# Swapping side chains on a minibinder for a Deinococcus metallopeptidase

The target was an M15 family metallopeptidase from Deinococcus.

Target sequence: MRFKPLFRRMYGITAAQVQKSLTTVKWFGQPLKVTRINGVDRSLRAMAAELERSPEFQPFVSPSAGTFLWRTIAGTPRLSVHSFGGAIDLNVARSSYWAWNGCQEGQRGIVYRNAFPLALVQVFERHGWIWGGRWYYHDTMHFEYRPELTGAEACQQRP

Starting binder: QKYRFPPGADRVLSRYLSKKEKKEFLDLLKKIAKSKIDSNEPYFPESEDFGGFSGEVIKRYILV

Computed backbone of the complex, before any changes:
């Protein structure tokens, strides 16, 4: 590929470099590490403040299953967006993941399941996040901050 | 469907990519969006930037 990895340019080449840009955001009492680059931390804080006013969504957003973890995507040599501090997994107990029913990569007819309110997803989307629940290989707990795709950078999205 | 970056996305991309690189990135996204792969099936490029994407994701979030 002639195109160099964008995330390594934006967030860091190595785990050590990424970690230098991490900050802690309190997420419903839970300390979570995310990058400050491109305002990921500001976006997450703004969402937390908005969601504190929406108690109907709290069972879905807390506890978080995590944010920063330097790891590859399962079954590939590619780093997860979690490796760059730009992703959050929400409450696993309320989530659906495409492979949990024995489905295999490349399989047709993967059964879609989702328990997350779409109004909650829209809160994340307004703050610049994309949702794994819209993927064919769905992961409804997973959100990742992508202002370079959505155009919704944190400084432009006041609550 | 229009295949262009939203204005805010272009601003963010310009911090990290040249004009040529932005064109190459947009062309890649257009290719994924026009793929014969089911629009709900993810595209897994070599780049770490696109894991899990599908044509539906690109149409919904990126190429409006």
């Amino acid at each position: 590929m002639r195109f160099k990895p964008l995330f390594r340019r934006m967030y860091g080449i190595t785990a050590a470099q990424v970690q230098k840009s991490l900050t802690t955001v309190k997420w419903f009492g839970q300390p979570l590490k995310v990058t400050r680059i491109n305002g990921v931390d500001r976006s997450l804080r703004a969402m937390a403040a908005e969601l504190e006013r929406s108690p109907e969504f709290q069972p879905f957003v807390s506890p978080s299953a995590g944010t920063f973890l330097w790891r590859t995507i399962a079954g590939t040599p590619r780093l997860s967006v979690h490796s760059f501090g730009g992703a959050i997994d929400l409450n696993v107990a309320r989530s659906s993941y495409w492979a949990w029913n024995g489905c295999q990569e490349g399989q047709r007819g993967i059964v879609y399941r989702n328990a997350f309110p779409l109004a909650l997803v829209q809160v994340f989307e307004r703050h610049g996040w994309i949702w794994g629940g819209r993927w064919y290989y769905h992961d409804t707990m997973h959100f990742e901050y992508r202002p370079e795709l959505t155009g919704a950078e944190a400084c432009q999205q006041r609550p | 469907q229009k295949y262009r970056f939203p204005p805010g996305a272009d601003r963010v991309l310009s911090r990290y990519l040249s004009k040529k690189e932005k064109k190459e990135f947009l062309d890649l996204l257009k290719k994924i969006a026009k793929s014969k792969i089911d629009s709900n099936e993810p595209y897994f490029p070599e780049s770490e930037d696109f894991g899990g994407f599908s044509g539906e994701v690109i149409k919904r979030y990126i190429l409006v």

Every structure and verdict here came from computation, and no affinity was measured.

## 1. D49F

The binder's loop residue Asp49 lay against target Pro5, Leu6 and Phe7, hydrogen-bonding to the backbone of the last two and to Arg146. Against the starting design, D49F likely tied on binding, so the start remained the working design. Phe49 rested on target Lys4 instead, suggesting that the lost hydrogen bonds were dispensable or offset.

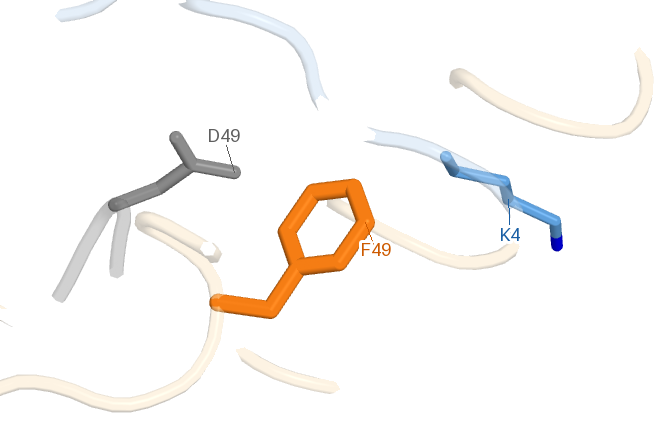
D49F near target Lys4, with the old side chain gray, the new one orange and target residues blue. Throughout, dashed lines are the polar contacts of just the one model drawn; the text follows the consensus of the predictions, so the two can differ.

## 2. G8W, A9H, Y16E

In the binder's first helix, Gly8 grazed target Pro147 and Gly151, Ala9 sat on Glu148 and Leu149, and Tyr16 contacted Leu6, Arg9, Met10 and Asn38. With these swaps, the modelled complex seemed far more loosely bound. No reliable pose emerged. Added bulk or the loss of the well-connected tyrosine could have been responsible.

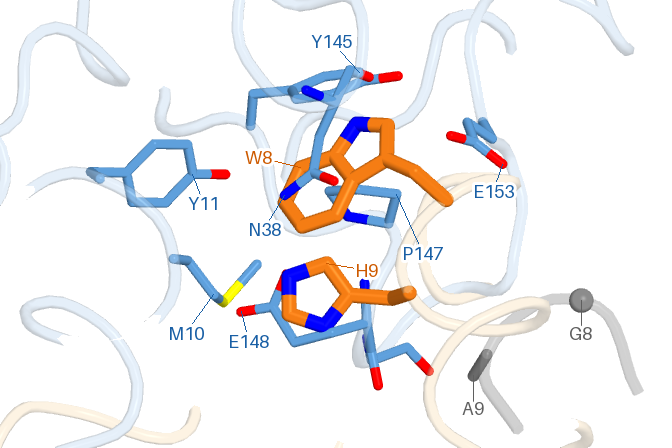
A9H and G8W overlaid on the earlier pose, near target Pro147, Glu148 and Leu149.

## 3. E48K

Binder loop residue Glu48 formed a salt bridge with target Arg8 and leaned on Arg78 and Leu79. The predicted bottom line on E48K was binding essentially unaffected. Lys48 only brushed target Glu105, so the salt bridge was apparently expendable.

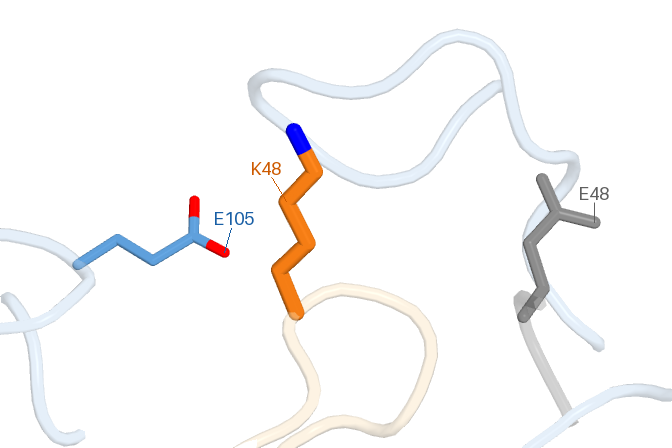
E48K near target Glu105.

## 4. A9L

Ala9, in the binder's first helix, fitted against target Glu148 and Leu149. A9L made for a much worse predicted binder, with no dependable pose. Leucine's branched, nonpolar side chain probably could not be accommodated so close to the target's backbone.

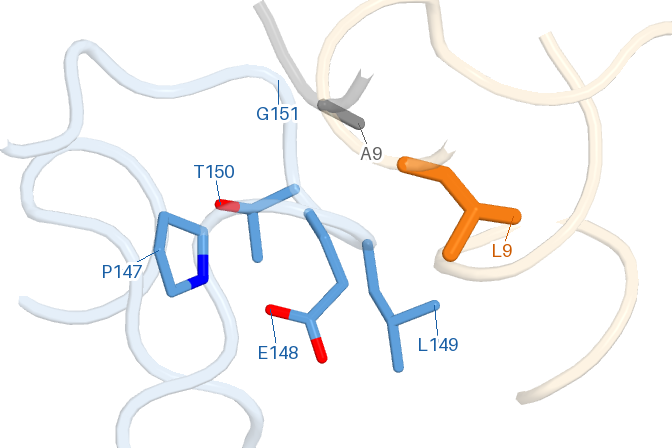
A9L beside target residues Pro147 to Gly151.

## 5. R60F

Arg60, in the binder's third helix, lay against target Arg134, placing like charges together. With R60F in place, predicted binding was about the same as for the working design. Phe60 still leaned on Arg134, so the repulsion had probably cost little.

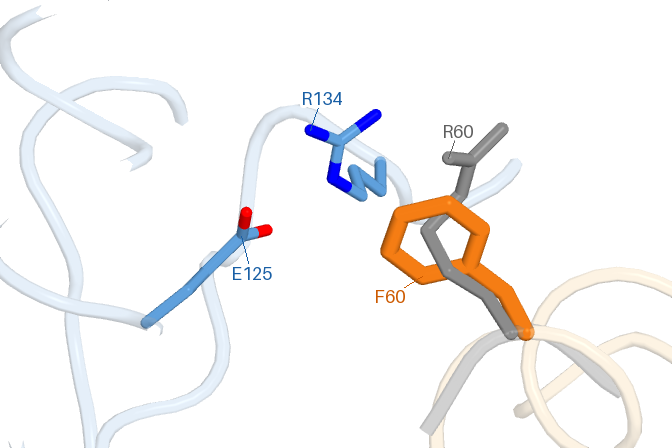
R60F with target Glu125 and Arg134.

## 6. A9R, V12I, E56D

In the binder's first helix, Ala9 touched target Glu148 and Leu149, and Val12 touched Pro147, Glu148 and Glu153. In the third, Glu56 skimmed target Arg134. In this model, the swaps appeared to leave the binder no better or worse at binding.

Arg9 hydrogen-bonded to the backbone of target Glu148 and Leu149, Ile12 also reached Gly151, and Asp56 paired with Arg134, while some contacts elsewhere lapsed. Position 9 could therefore hold a long side chain, perhaps because arginine is flexible and donates hydrogen bonds.

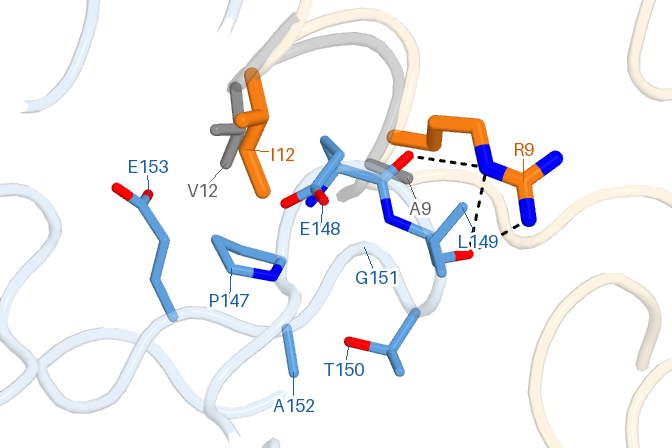
V12I and A9R along target residues Pro147 to Glu153.

## 7. E41L

Glu41, in the binder's loop, made only glancing contact with target Arg108 and Tyr136. Against the working design, E41L likely won on binding, and it was carried forward.

Leu41 had no lasting target contact, so the gain lacked a direct explanation. Elsewhere, binder Glu24 paired with target Arg2 and binder Tyr61 reached target Leu149, although some hydrogen bonds were lost. The swap may have changed how the loop settled.

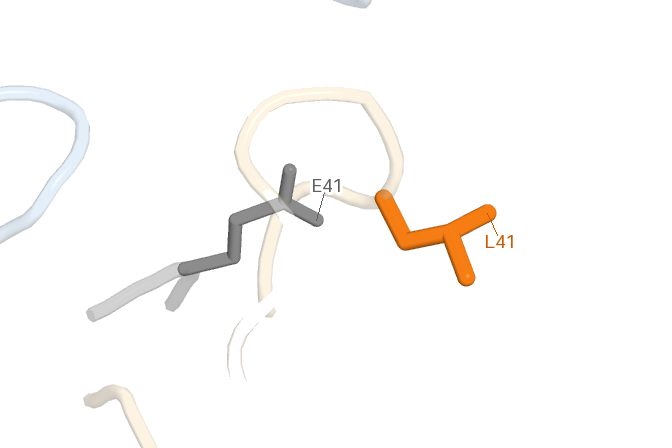
E41L, with no target residue near enough to draw.

## 8. F25I, L29I, G52W

In the binder's second helix, Phe25 covered target Phe3 and Leu149, while Leu29 grazed Leu149. Loop residue Gly52 brushed target Trp135. With these swaps, the predicted complex seemed far more loosely bound.

The binder shifted. Trp52 met target Trp135, but neither isoleucine held Leu149, and binder Arg15 and Tyr16 lost contacts with target Asn38. A smaller residue at 25 or a bulkier one at 52 may have unseated it.

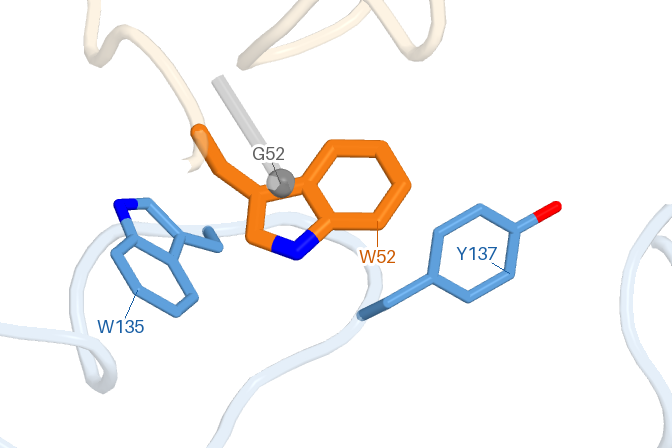
G52W beside target Trp135 and Tyr137.

## 9. L13H

Leu13, in the binder's first helix, rested on target Glu148. The computed bottom line on L13H was much poorer binding, with no trustworthy pose. A rigid, polar ring probably fitted badly where leucine had supplied an aliphatic surface.

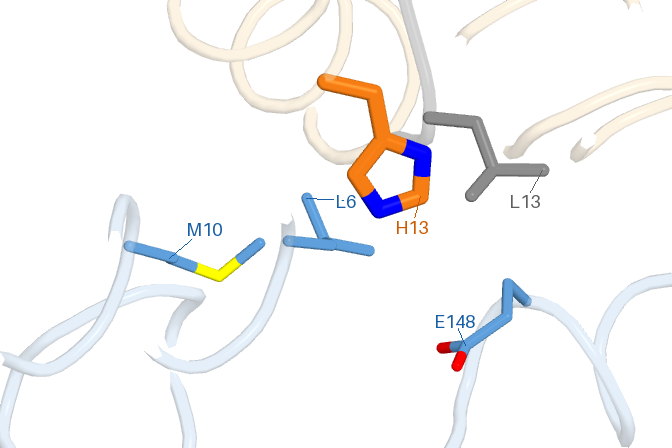
L13H among target Leu6, Met10 and Glu148.

## 10. F5L, L13F, P45D

Binder Leu13 lay on target Glu148. In the binder's loops, Phe5 skimmed that same glutamate and Pro45 skimmed target Arg78. The swaps made for a far worse predicted binder, and the pose was uncertain. A ring at 13 was again a suspect, though L13F was not tested alone.

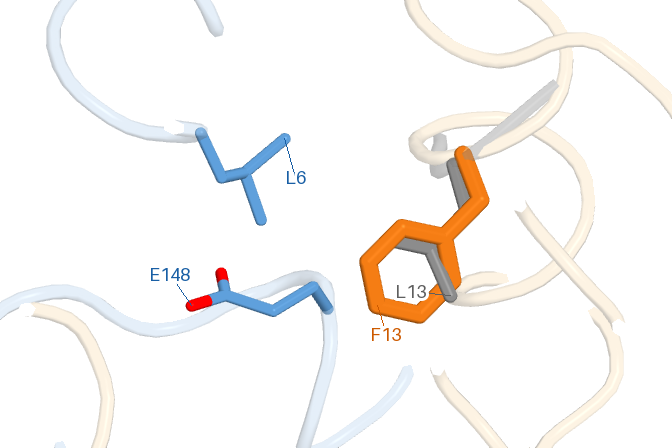
L13F with target Leu6 and Glu148.

## 11. P6K, S47D, D49F

All three were binder loop positions. Pro6 grazed target Leu149, Ser47 had no lasting partner, and Asp49 now only brushed the target from Phe3 to Phe7. With these swaps in place, predicted binding was stronger, and this variant became the working design.

Phe49 settled against target Phe7 and Phe84, while Lys6 and Asp47 made only faint contacts. Binder Phe50 reached target Leu149, and binder Gly52 gained a backbone hydrogen bond with target Tyr136. Aromatic packing plausibly helped, but D49F alone had tied earlier, so it could not take sole credit.

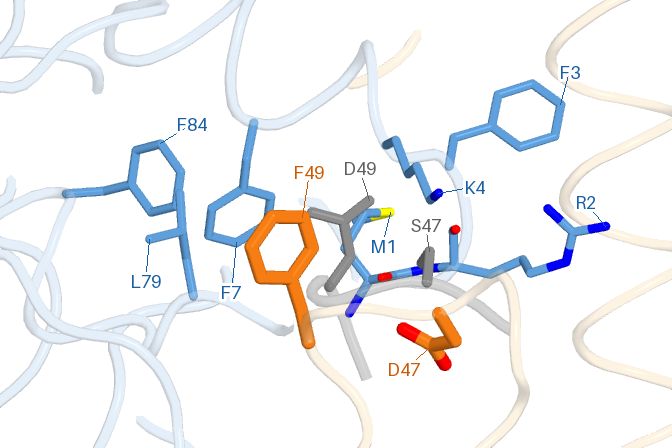
D49F and S47D near target Met1, Phe7 and Phe84.

## 12. F25T, F44I, F49R

Binder Phe25, in the second helix, touched target Leu149. In the loop, Phe44 grazed target Arg78, and Phe49 lay on Phe7 and Phe84. In this model, the swaps appeared to leave the binder worse at binding.

Thr25 and Ile44 held no steady contacts. Arg49 reached target Leu6, Phe7 and Arg146 but not Phe84, and binder Gly52 lost its backbone hydrogen bond. Reduced hydrophobic contact was a plausible cause.

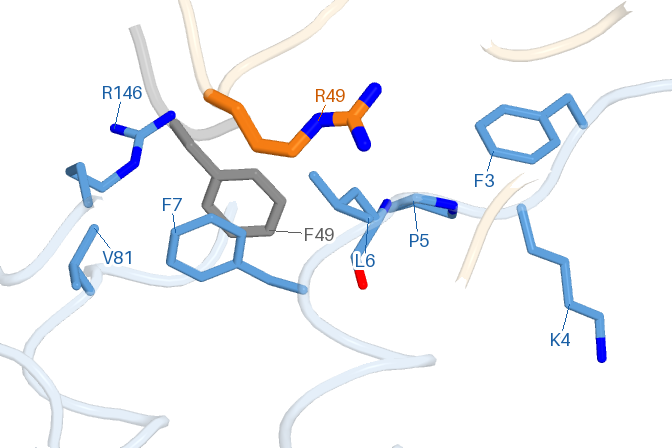
F49R near target Leu6, Phe7 and Arg146.

## 13. L13Y, N40M, E48K

The binder's helical Leu13 touched target Leu6 and Glu148. In the loop, Asn40 skimmed target Gly106, Arg108 and Tyr137, and Glu48 leaned on Arg78. Against the working design, this variant likely lost heavily on binding, and no reliable pose was found. Since E48K had earlier been neutral, the ring at 13 was the leading suspect, though N40M could have contributed.

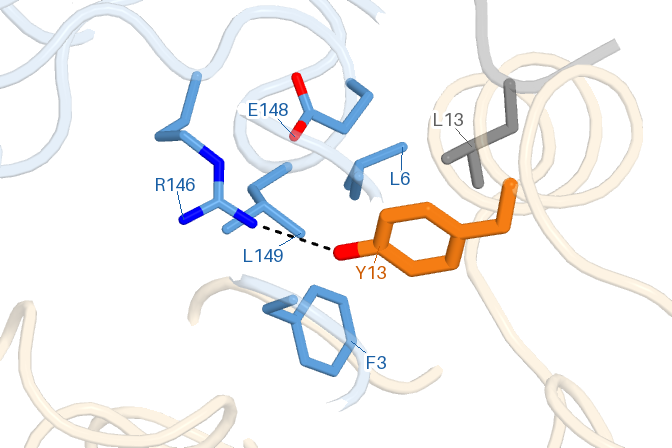
L13Y among target Phe3, Leu6, Glu148 and Leu149.

## 14. K19E, E46K, Y61F

Lys19, in the binder's second helix, had no steady partner. Loop residue Glu46 formed a salt bridge with target Arg2, and third-helix Tyr61 covered target Ile130, Leu149 and Thr150. With these swaps, the modelled complex seemed more loosely bound.

Phe61 kept the tyrosine's contacts and Glu19 stayed clear of the target, but Lys46 lost the salt bridge. That charge reversal beside target arginines was the most plausible cause, although binder Val57 also lost contacts.

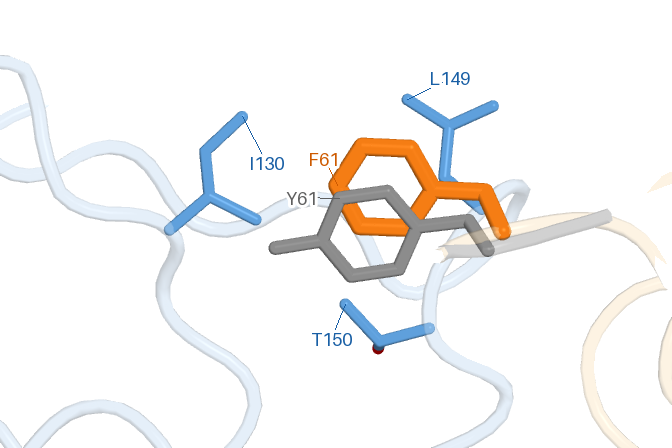
Y61F against target Ile130, Leu149 and Thr150.

## 15. G8L, Y43R, G52Y

Binder Gly8, in the first helix, brushed target Pro147 and Gly151. In the loop, Tyr43 grazed target Arg78, and Gly52 hydrogen-bonded backbone to backbone with Tyr136. The predicted bottom line on these swaps was poorer binding.

Leu8 met target Gly151 and Tyr52 met Ile73, Trp135 and Tyr137, while Arg43 found no partner. The backbone bond disappeared, hinting that glycine's close approach mattered more than extra packing.

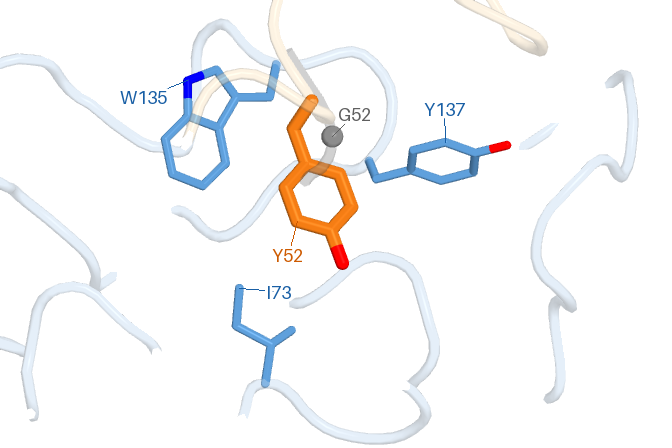
G52Y with target Ile73, Trp135 and Tyr137.

## 16. A9N, L28Q, L41Y

In the binder's helices, Ala9 sat on target Glu148 and Leu149, and Leu28 had no steady target contact. Loop residue Leu41 skimmed target Tyr137. The swaps made for a much worse predicted binder.

Yet Asn9 hydrogen-bonded to the backbone of target Glu148, Leu149 and Gly151, Tyr41 engaged Gly106, Arg108 and Tyr136, and Gln28 grazed Phe3. Binder Gly52 lost its backbone bond, but the contacts did not explain so large a drop.

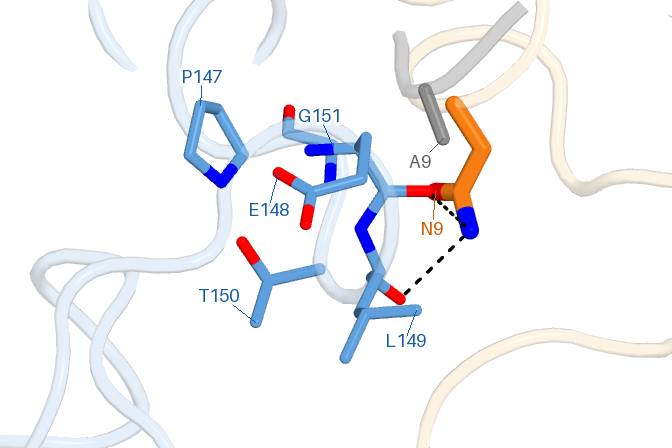
A9N beside target residues Pro147 to Gly151.

## 17. E48N

Binder loop residue Glu48 leaned on target Arg78. With E48N in place, predicted binding was about the same as for the working design. Asn48 kept no steady contact, again suggesting that the glutamate contributed little.

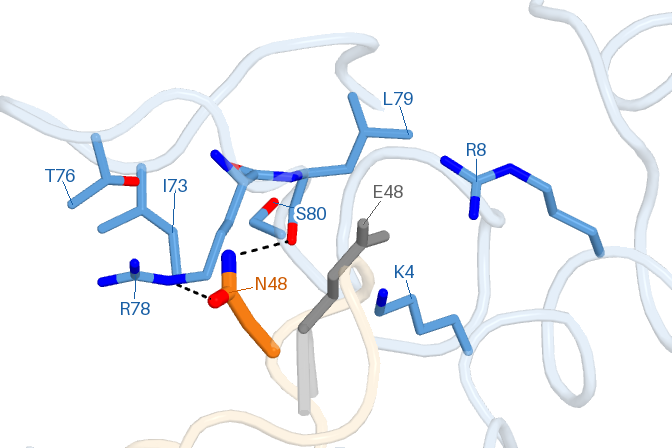
E48N near target Arg8, Arg78 and Leu79.

## 18. A9V, L13M, E46K

In the binder's first helix, Ala9 touched target Glu148 and Leu149, and Leu13 touched Leu6 and Glu148. Loop residue Glu46 paired with target Arg2. In this model, the swaps appeared to leave the binder far worse at binding, with no convincing pose. Valine may have crowded position 9 as leucine seemed to, but either other swap could share the blame.

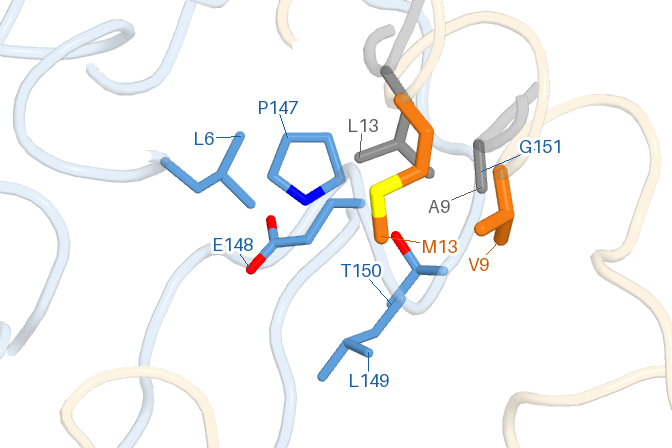
A9V and L13M near target Leu6, Glu148 and Leu149.

## 19. A9S, K34D, E48N

In the binder's helices, Ala9 rested on target Glu148 and Leu149, while Lys34 had no steady partner. Loop residue Glu48 touched target Arg78. Against the working design, this variant likely won on binding by a wide margin, and it was kept.

Ser9 hydrogen-bonded to the backbone of target Glu148, Leu149 and Gly151. Asn48 now touched target Phe3 and bonded to Arg146, and binder Asn40 engaged target Tyr136 and Tyr137. Asp34 made no steady contact. Serine's compact hydroxyl plausibly helped, but the asparagine in variant 16 had bonded to the same residues, so those bonds alone guaranteed nothing. E48N had tied by itself, and neither other swap was isolated.

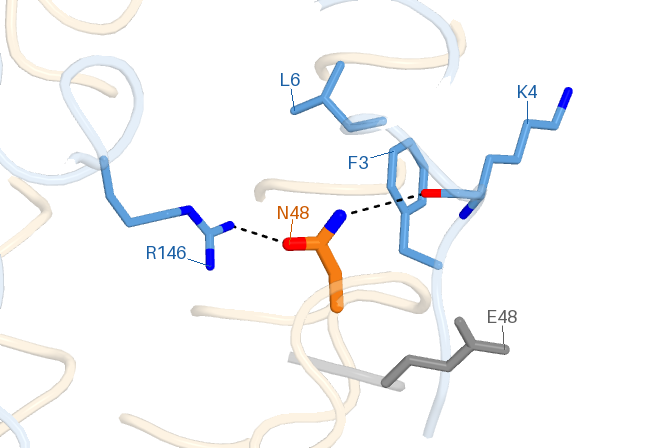
E48N with target Phe3, Lys4, Leu6 and Arg146.

## The resulting design

Variant 19 was the best overall, with a confidently modelled interface and far stronger predicted binding than the start. It carried P6K, A9S, K34D, E41L, S47D, E48N and D49F.

Final binder: QKYRFKPGSDRVLSRYLSKKEKKEFLDLLKKIADSKIDSNLPYFPEDNFFGGFSGEVIKRYILV

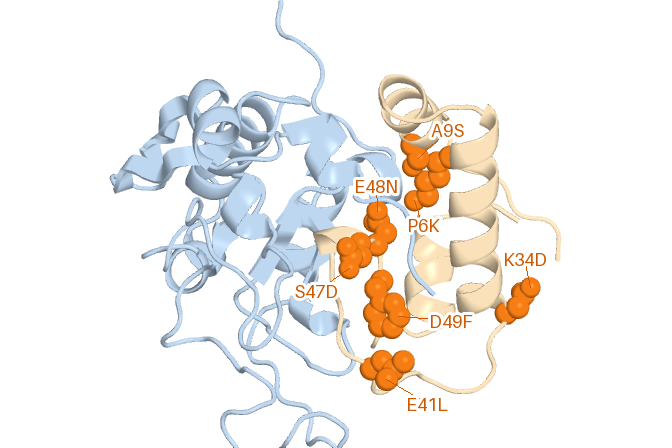
The final complex, with the target pale blue, the binder pale orange and the changed side chains as orange spheres.

## What this target wants

The predictions favored a closely fitted first helix against target Pro147 to Glu153. Binder position 9 did best with serine, a small hydrogen-bond donor, and tolerated alanine or arginine. Position 13 favored leucine, since every variant replacing it lost a reliable pose. Alongside, binder Arg15 paired with target Glu153, and Tyr16 engaged target Leu6, Arg9, Met10 and Asn38.

The favored designs also covered target Phe3, Ile130 and Leu149 with aromatics, using binder positions 25, 50, 53 and 61. They kept Gly52 close to the backbone of target Tyr136. In the final model, binder Asp47 paired with target Arg2 and Arg78, in a loop that retained Glu46 and Phe49, although that loop's partners shifted between models.

The clearest swaps to avoid were leucine at 9 and histidine at 13. Evidence from combined swaps also argued against other rings at 13, bulk at 52, smaller residues at 25 and lysine at 46. Positions 48 and 60 were forgiving, and added contacts did not reliably improve predicted binding.